# Side-chain swaps in a minibinder for an endonuclease domain-containing protein

The surface this binder covers is largely a helix near the C-terminus of its target, an endonuclease domain-containing protein, together with the tail that follows and a neighbouring loop. All structures and binding effects here are computed, and however plausible they look, none has been measured.

Target sequence: MASNEFGAATARESTHNRARRLRRGMTHPERLLWSVLRNRGLGGLKFRRQCPIGSYVVDFYCHERRLVVEVDGESHEGQEKKDARRQEFLQEFGYQVFRVTNDEVLSNLEGVALGIAKAAGVMV

Starting binder, 84 residues: QDFDFAKIIKITKNLARKLAGANNPEDFDKAYKDFREFLKDIVKELSKTGDPKEAKELVYKLQKVFLKFILSYIKQKAKEKKKQ

The two are predicted to dock like this:
Amino acid sequence: MASNEFGAATARESTHNRARRLRRGMTHPERLLWSVLRNRGLGGLKFRRQCPIGSYVVDFYCHERRLVVEVDGESHEGQEKKDARRQEFLQEFGYQVFRVTNDEVLSNLEGVALGIAKAAGVMV
Amino acid sequence: QDFDFAKIIKITKNLARKLAGANNPEDFDKAYKDFREFLKDIVKELSKTGDPKEAKELVYKLQKVFLKFILSYIKQKAKEKKKQ
């Protein structure tokens, strides 16, 4: 029987864990990017923050476009294998992943917004 | 040495006009590059004034204005694509 990939893996404990994750604060770059994405502020797309997908919690997710947006911190060093496995999982299950660094968000937020909009297919 | 806000506003309006007139991704990318160069020039000029707080605040204000233009352009293009 086809499993519910988005909910079944998290149904029993994800509600409690999801509430705890939502209570954790975002980093400053994540808050800045969320200020662009929230309330359909980017191309009218609905984004959710801290969205569980499988065993991962992604920074931002747009269901309409199956687009995951990730803000990489300084931990990129030494995390390459985990990051690659995470990205492979997301892509294998049909999610598009758009990754930006903290510095890109802090110094080039308008360019990040443009890149996300292009990745989401709302503009060319 | 005071920074010329009227000149900055005029240049910002011209760059915004280039963005609004962009009909393809290449023209939009070029207009965006022009905006980034303008910011670099402003940072360079503000470094001469010696007040990094005022420089940082002005750059944030300009980026915020330009971000609103970018978001408005994205919204317009998203609407046009949905009609197709």

The binder presents its helices 2 and 3 to this surface. Each mutant is built on the baseline, the best design so far, and compared with it. Target residues are labelled as such, and all others belong to the binder.

## I to W at position 70

Problem: What does a bulky indole do at this position in helix 3?

Solution: The mutant underperforms badly in silico. I70 rests against target E110, whereas with W70 the binder cannot be placed reliably. The rigid double ring is probably too large for the space.

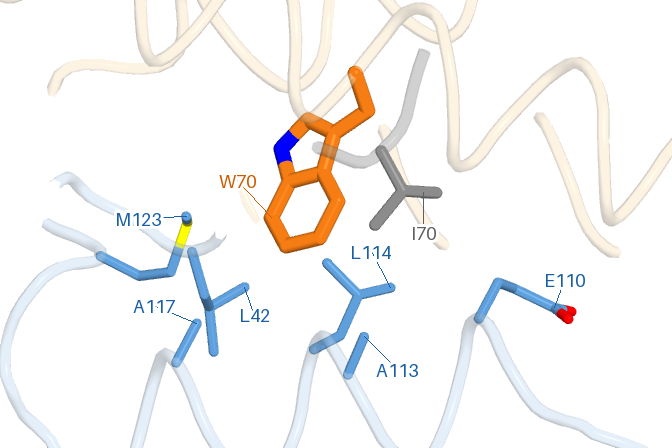
I to W at position 70 near target E110 and L114, with the old side chain gray, the new one orange and target residues blue. Throughout, dashed lines are the polar contacts of just the one model drawn; the text follows the consensus of the predictions, so the two can differ.

## I to T at position 74

Problem: How does a smaller, polar side chain fare further along helix 3?

Solution: It underperforms in silico. I74 nestles against target L42, A113 and A117. T74 gives these up for a hydrogen bond to the backbone of target G43, and K81 loses its packing against the target's tail. The new bond seems poor payment for leaving a hydrophobic patch uncovered.

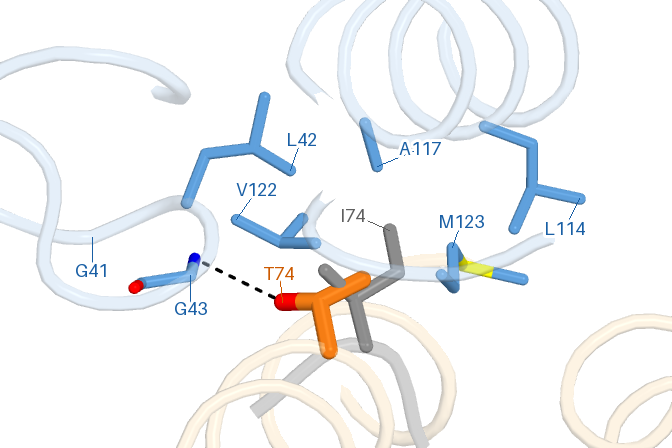
I to T at position 74, with target L42, G43 and A117.

## L to K at position 39, S to K at position 47, K to Q at position 77

Problem: What follows when helix 2 gains two positive charges and helix 3 loses one?

Solution: This mutant outperforms the baseline in silico and replaces it, so all three swaps carry forward. L39 only grazes target E110, but K39 forms a salt bridge with it and hydrogen bonds to target N108 and the S107 backbone. Position 47 stays clear of the target, and Q77 lies against target M123 as K77 does. The salt bridge from D29 to target K118 is lost. K39 is the likeliest contributor, though it is not tested alone.

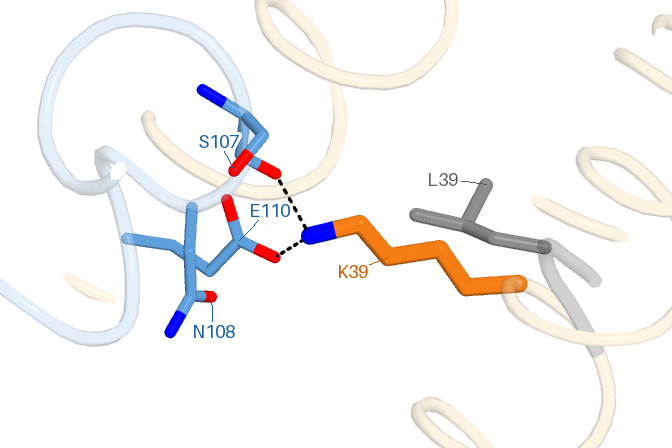
L to K at position 39, with target S107, N108 and E110.

## L to A at position 67, L to Y at position 71, K to Y at position 81

Problem: How does helix 3 respond to one trimmed side chain and two new rings?

Solution: In silico it underperforms severely, and no dependable complex emerges. In the baseline, L67 touches target V36, L109 and E110, L71 skims target L42 and its neighbours, and K81 hydrogen bonds to the backbone of target G121. Alanine could leave a cavity and the rings could crowd the interface, but their effects cannot be separated.

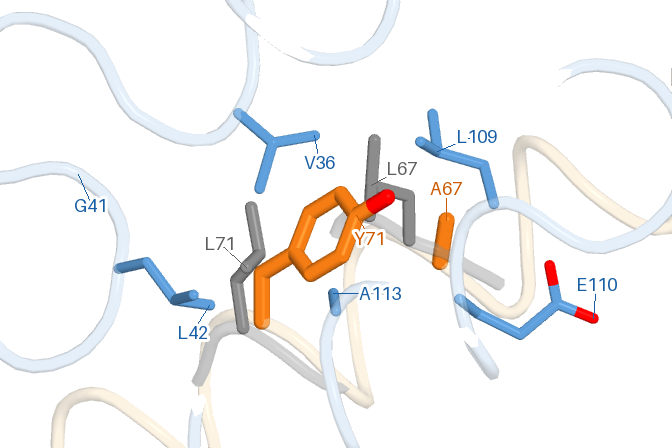
L to Y at position 71 and L to A at position 67, with target V36, L42 and L109.

## F to Y at position 28, Y to Q at position 60, I to M at position 74

Problem: What comes of adding a hydroxyl in helix 2, with an amide and a flexible thioether in helix 3?

Solution: The mutant underperforms by a wide margin in silico. Y28 leaves target L114 for target K118 and M123. M74 keeps target L42 and A117 and reaches target M123, but lets go of target A113 and L114. Position 60 makes no lasting contact either way. Uncovering target L114 from both sides may be the cost.

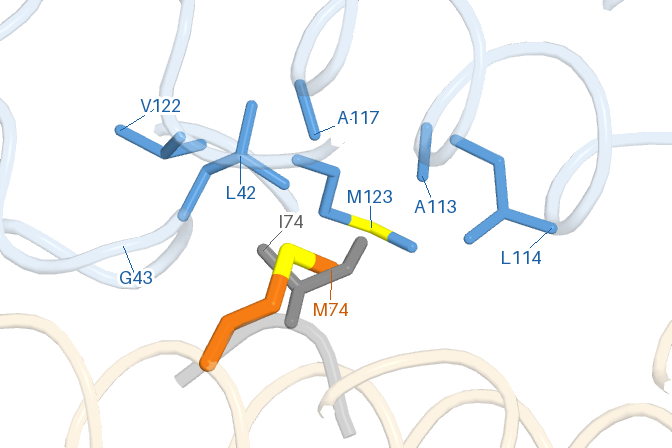
I to M at position 74, with target L42, A113, L114 and A117.

## L to N at position 71, I to V at position 74, K to R at position 81

Problem: Do an amide, a shorter branched chain and a guanidinium suit helix 3?

Solution: Together they underperform heavily in silico. V74 retains target L42 and A117 but falls short of target A113 and L114, and N71 loses the leucine's faint contact with target V36 and A113. R81 preserves the lysine's contacts and adds target M123. Thinner hydrophobic packing is the plausible culprit.

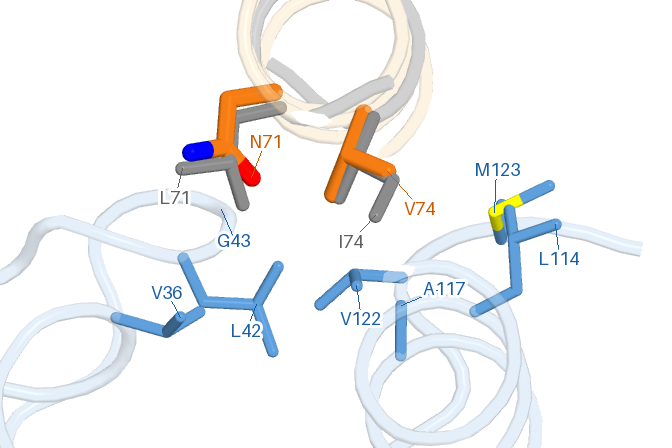
I to V at position 74 and L to N at position 71, with target V36, L42 and A117.

## Q to N at position 63, F to S at position 66, A to G at position 78

Problem: What happens when three side chains in helix 3 shrink?

Solution: The binder underperforms the baseline in silico. Q63 leans on target L109, while N63 merely brushes nearby residues. S66 hardly reaches target E110, though F66 has no steady contact to lose. G78 gives up the alanine's packing against target G43 and its backbone hydrogen bond with target V122. Glycine may also loosen the helix.

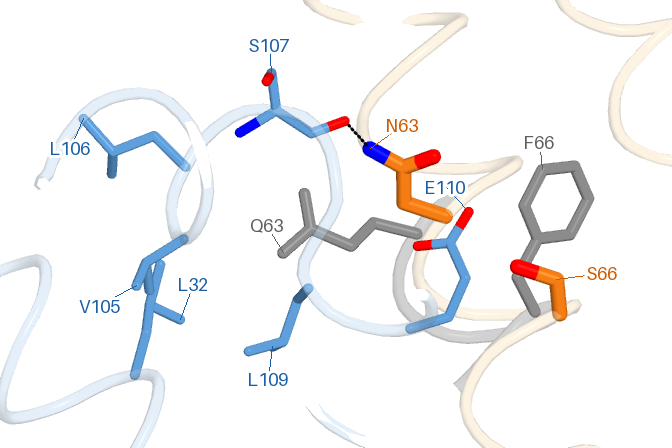
Q to N at position 63 and F to S at position 66, with target S107, L109 and E110.

## K to N at position 75

Problem: Does a short, neutral amide here in helix 3 make a difference?

Solution: The mutant roughly matches the baseline in silico and is not kept. K75 just grazes target G43, while N75 hydrogen bonds to the backbone of target G41 and G43. Such bonds may do little more than replace those with water.

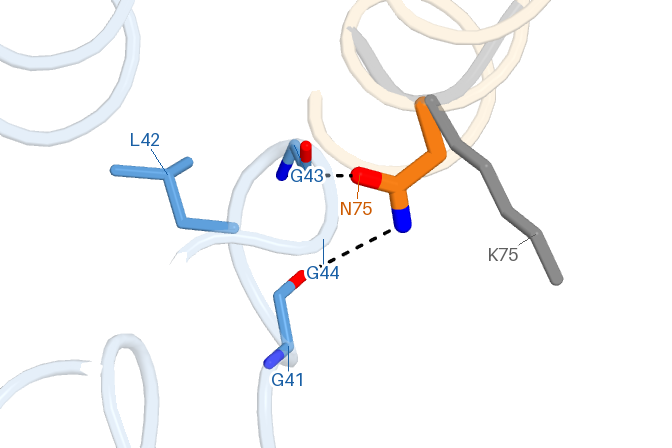
K to N at position 75, with target G41 and G43.

## Y to N at position 32, Y to R at position 73, I to Y at position 74

Problem: What if each helix gives up a tyrosine and a new one appears at position 74?

Solution: In silico, this mutant greatly underperforms, with no trustworthy placement on the target. In the baseline, Y32 covers target L114, Y73 meets target M123, and I74 fills the patch around target L42 and A117. Every swap puts a polar group where there was nonpolar packing, so any could contribute.

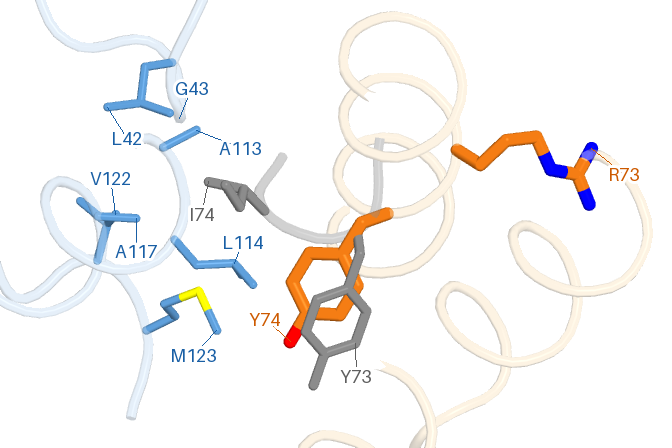
I to Y at position 74 and Y to R at position 73, overlaid on the baseline's pose, with target L42, A117 and M123.

## K to E at position 39, F to L at position 66, Q to L at position 77

Problem: How does a charge reversal in helix 2 fare alongside two leucines in helix 3?

Solution: The combination underperforms in silico. The salt bridge and hydrogen bonds of K39 vanish, and E39 sets its negative charge beside target E110. L66 gains contact with target E110, and L77 keeps target M123. Repulsion is the natural suspect, consistent with the earlier gain when lysine arrives here.

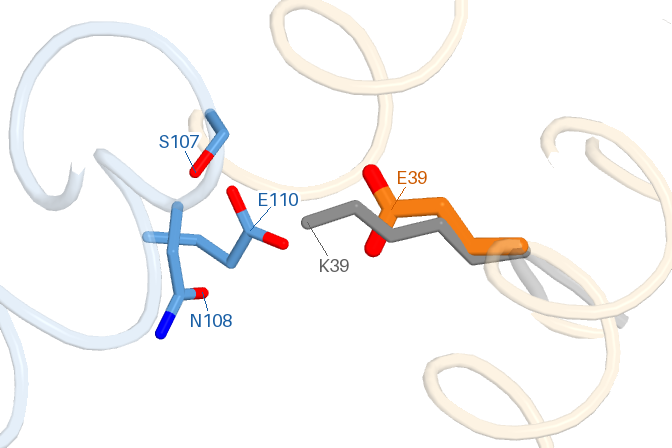
K to E at position 39, with target S107, N108 and E110.

## L to F at position 67, L to S at position 71, K to Y at position 75

Problem: What do two rings and a small hydroxyl do along helix 3?

Solution: They underperform sharply in silico. F67 keeps target V36 but trades target L109 and E110 for target L42 and A113. S71 only skims target G41, and Y75, like the lysine, scarcely meets target G43. The ring at 67 seems to shift toward space vacated at 71, abandoning part of its own site.

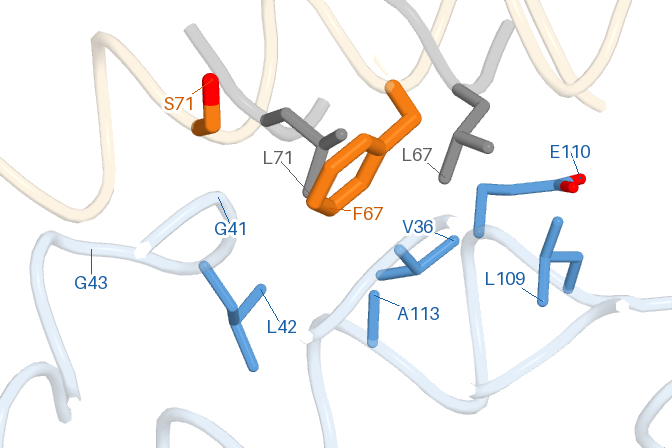
L to F at position 67 and L to S at position 71, with target V36, L42 and L109.

## L to V at position 67, I to E at position 70, A to I at position 78

Problem: How does helix 3 take a shorter chain, an acid and a bulkier chain together?

Solution: The result underperforms drastically in silico, and its position on the target is uncertain. V67 has less reach than leucine. E70 puts an acid where isoleucine touches target E110 and L114, and I78 adds bulk where alanine sits close to target G43 and V122. Each is a possible cause.

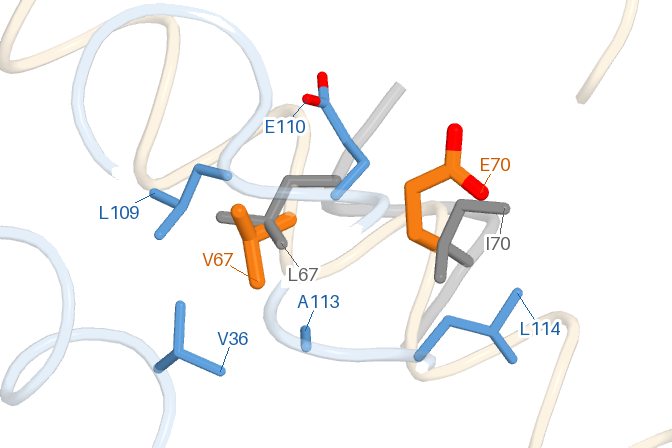
L to V at position 67 and I to E at position 70, with target V36, L109, E110 and L114.

## F to M at position 66, L to Y at position 71, K to Q at position 75

Problem: What is the effect of a thioether, a phenol and an amide in helix 3?

Solution: This mutant underperforms in silico. Y71 presses against target V36, which L71 only brushes, while L67 loses that same partner. M66 stays off the target and Q75 remains marginal. The tyrosine may displace its neighbour instead of adding useful packing.

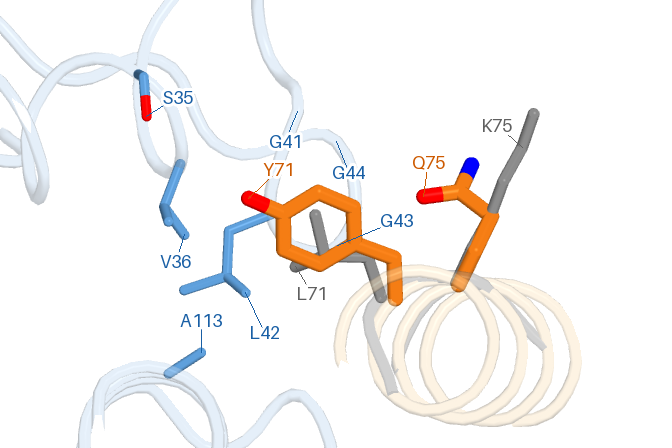
L to Y at position 71 and K to Q at position 75, with target V36, L42 and G43.

## F to Y at position 35

Problem: What does one extra hydroxyl in helix 2 change?

Solution: The mutant outperforms the baseline in silico, and the swap is carried forward. F35 has no lasting contact with the target, but Y35 both lies against target E110 and hydrogen bonds to it. The hydroxyl apparently gives the carboxylate another partner while preserving the ring.

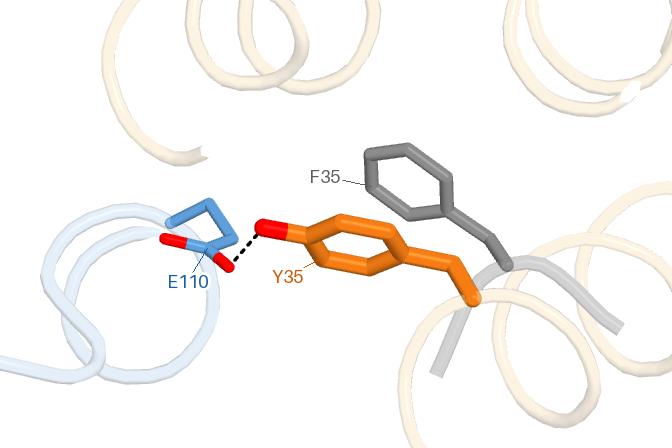
F to Y at position 35, with target E110.

## I to M at position 70

Problem: How does an unbranched side chain of similar size fare here in helix 3?

Solution: In silico, M70 outperforms I70 and joins the baseline. Both touch target E110 and L114, so the visible changes lie elsewhere. F28, F66 and L71 gain contact with target M123, E110 and V36 respectively, while K39, L67 and I74 each shed a partner. Flexible methionine may let the helices settle more comfortably.

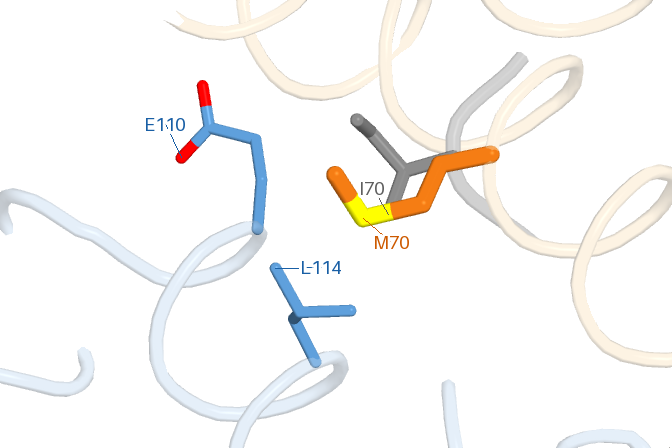
I to M at position 70, with target E110 and L114.

## Y to H at position 32

Problem: Can a smaller, more polar ring stand in for tyrosine in helix 2?

Solution: It underperforms markedly in silico. H32 still touches target L114. Elsewhere, Q63 loses its hold on target N108 and E110, and A78 its packing against target V122, while K39 and L67 regain partners. Histidine may shield the target's leucine less well, but the contacts do not explain so large a drop.

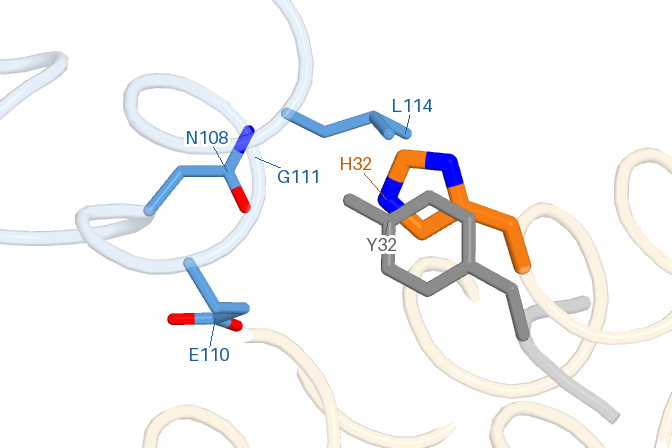
Y to H at position 32, with target E110 and L114.

## Y to I at position 60

Problem: What happens with an aliphatic chain in place of this ring in helix 3?

Solution: The mutant runs about level with the baseline in silico and is set aside. Y60 has no steady partner, whereas I60 reaches target L32. This added contact at the rim evidently counts for little.

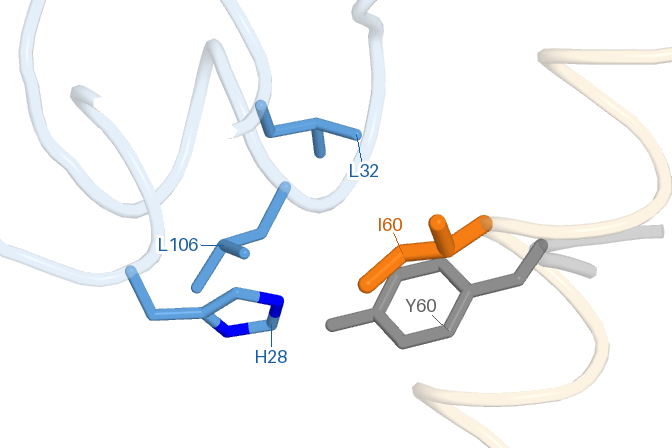
Y to I at position 60, with target H28, L32 and L106.

## K to M at position 56

Problem: Does removing a positive charge early in helix 3 matter?

Solution: Performance in silico is essentially unchanged, so K56 stays. Neither side chain engages the target, which probably explains the indifference.

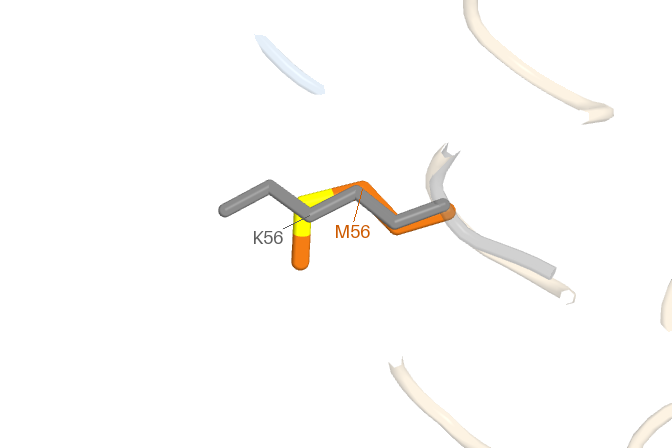
K to M at position 56, with no target residue near enough to draw.

## M to F at position 70

Problem: How does a phenyl ring compare with methionine here in helix 3?

Solution: F70 underperforms M70 in silico, and methionine stays. The ring still touches target E110 and L114, but F28 loses target M123, and Q63 and F66 lose target E110. Together with the tryptophan result, this suggests that rigid bulk here holds neighbouring side chains away from the target.

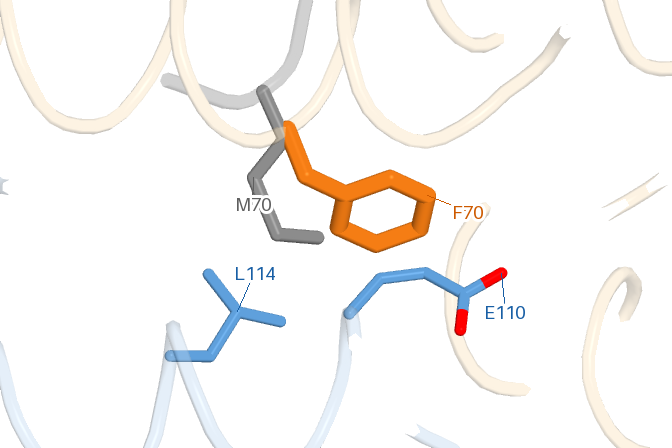
M to F at position 70, with target E110 and L114.

## The final design and what the target wants

The best design carries F to Y at position 35, L to K at position 39, S to K at position 47, I to M at position 70 and K to Q at position 77. It far outperforms the starting binder in silico, with a confidently predicted interface.

Final sequence: QDFDFAKIIKITKNLARKLAGANNPEDFDKAYKDYREFKKDIVKELKKTGDPKEAKELVYKLQKVFLKFMLSYIKQQAKEKKKQ

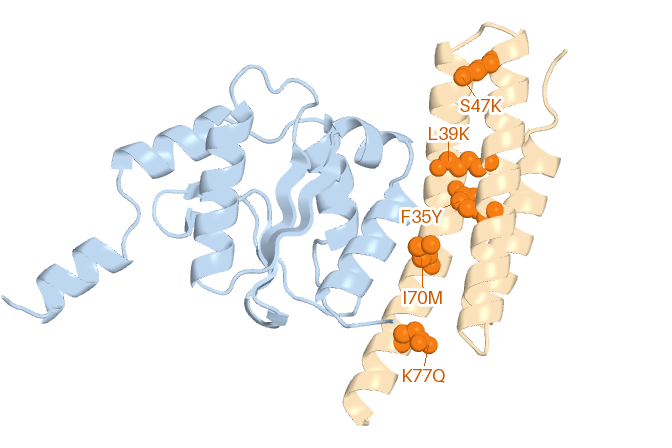
The final complex, with the target pale blue, the binder pale orange and side chains that differ from the start as orange spheres.

The predictions favor a hydrophobic stripe along helix 3: L67 against target L109, flexible M70 against target E110 and L114, L71 against target V36, and I74 against target L42 and A117. In helix 2, they favor F28 and Y32 over target L114, with the hydroxyl of Y35 and the positive charge of K39 meeting target E110. At the ends of the interface, Q63, small A78 and K81 hydrogen bond to the target's backbone, while Y73 and Q77 lie against target M123. The preferences at 32, 35, 70 and 74 rest on single swaps, and the others on combined swaps or contacts alone.

The predictions argue against rings at 70, threonine at 74 and histidine at 32, and more tentatively against an acid near target E110 or reshaping L67 and L71. The single swaps at 56, 60 and 75 leave predicted binding about the same, even when they add contacts.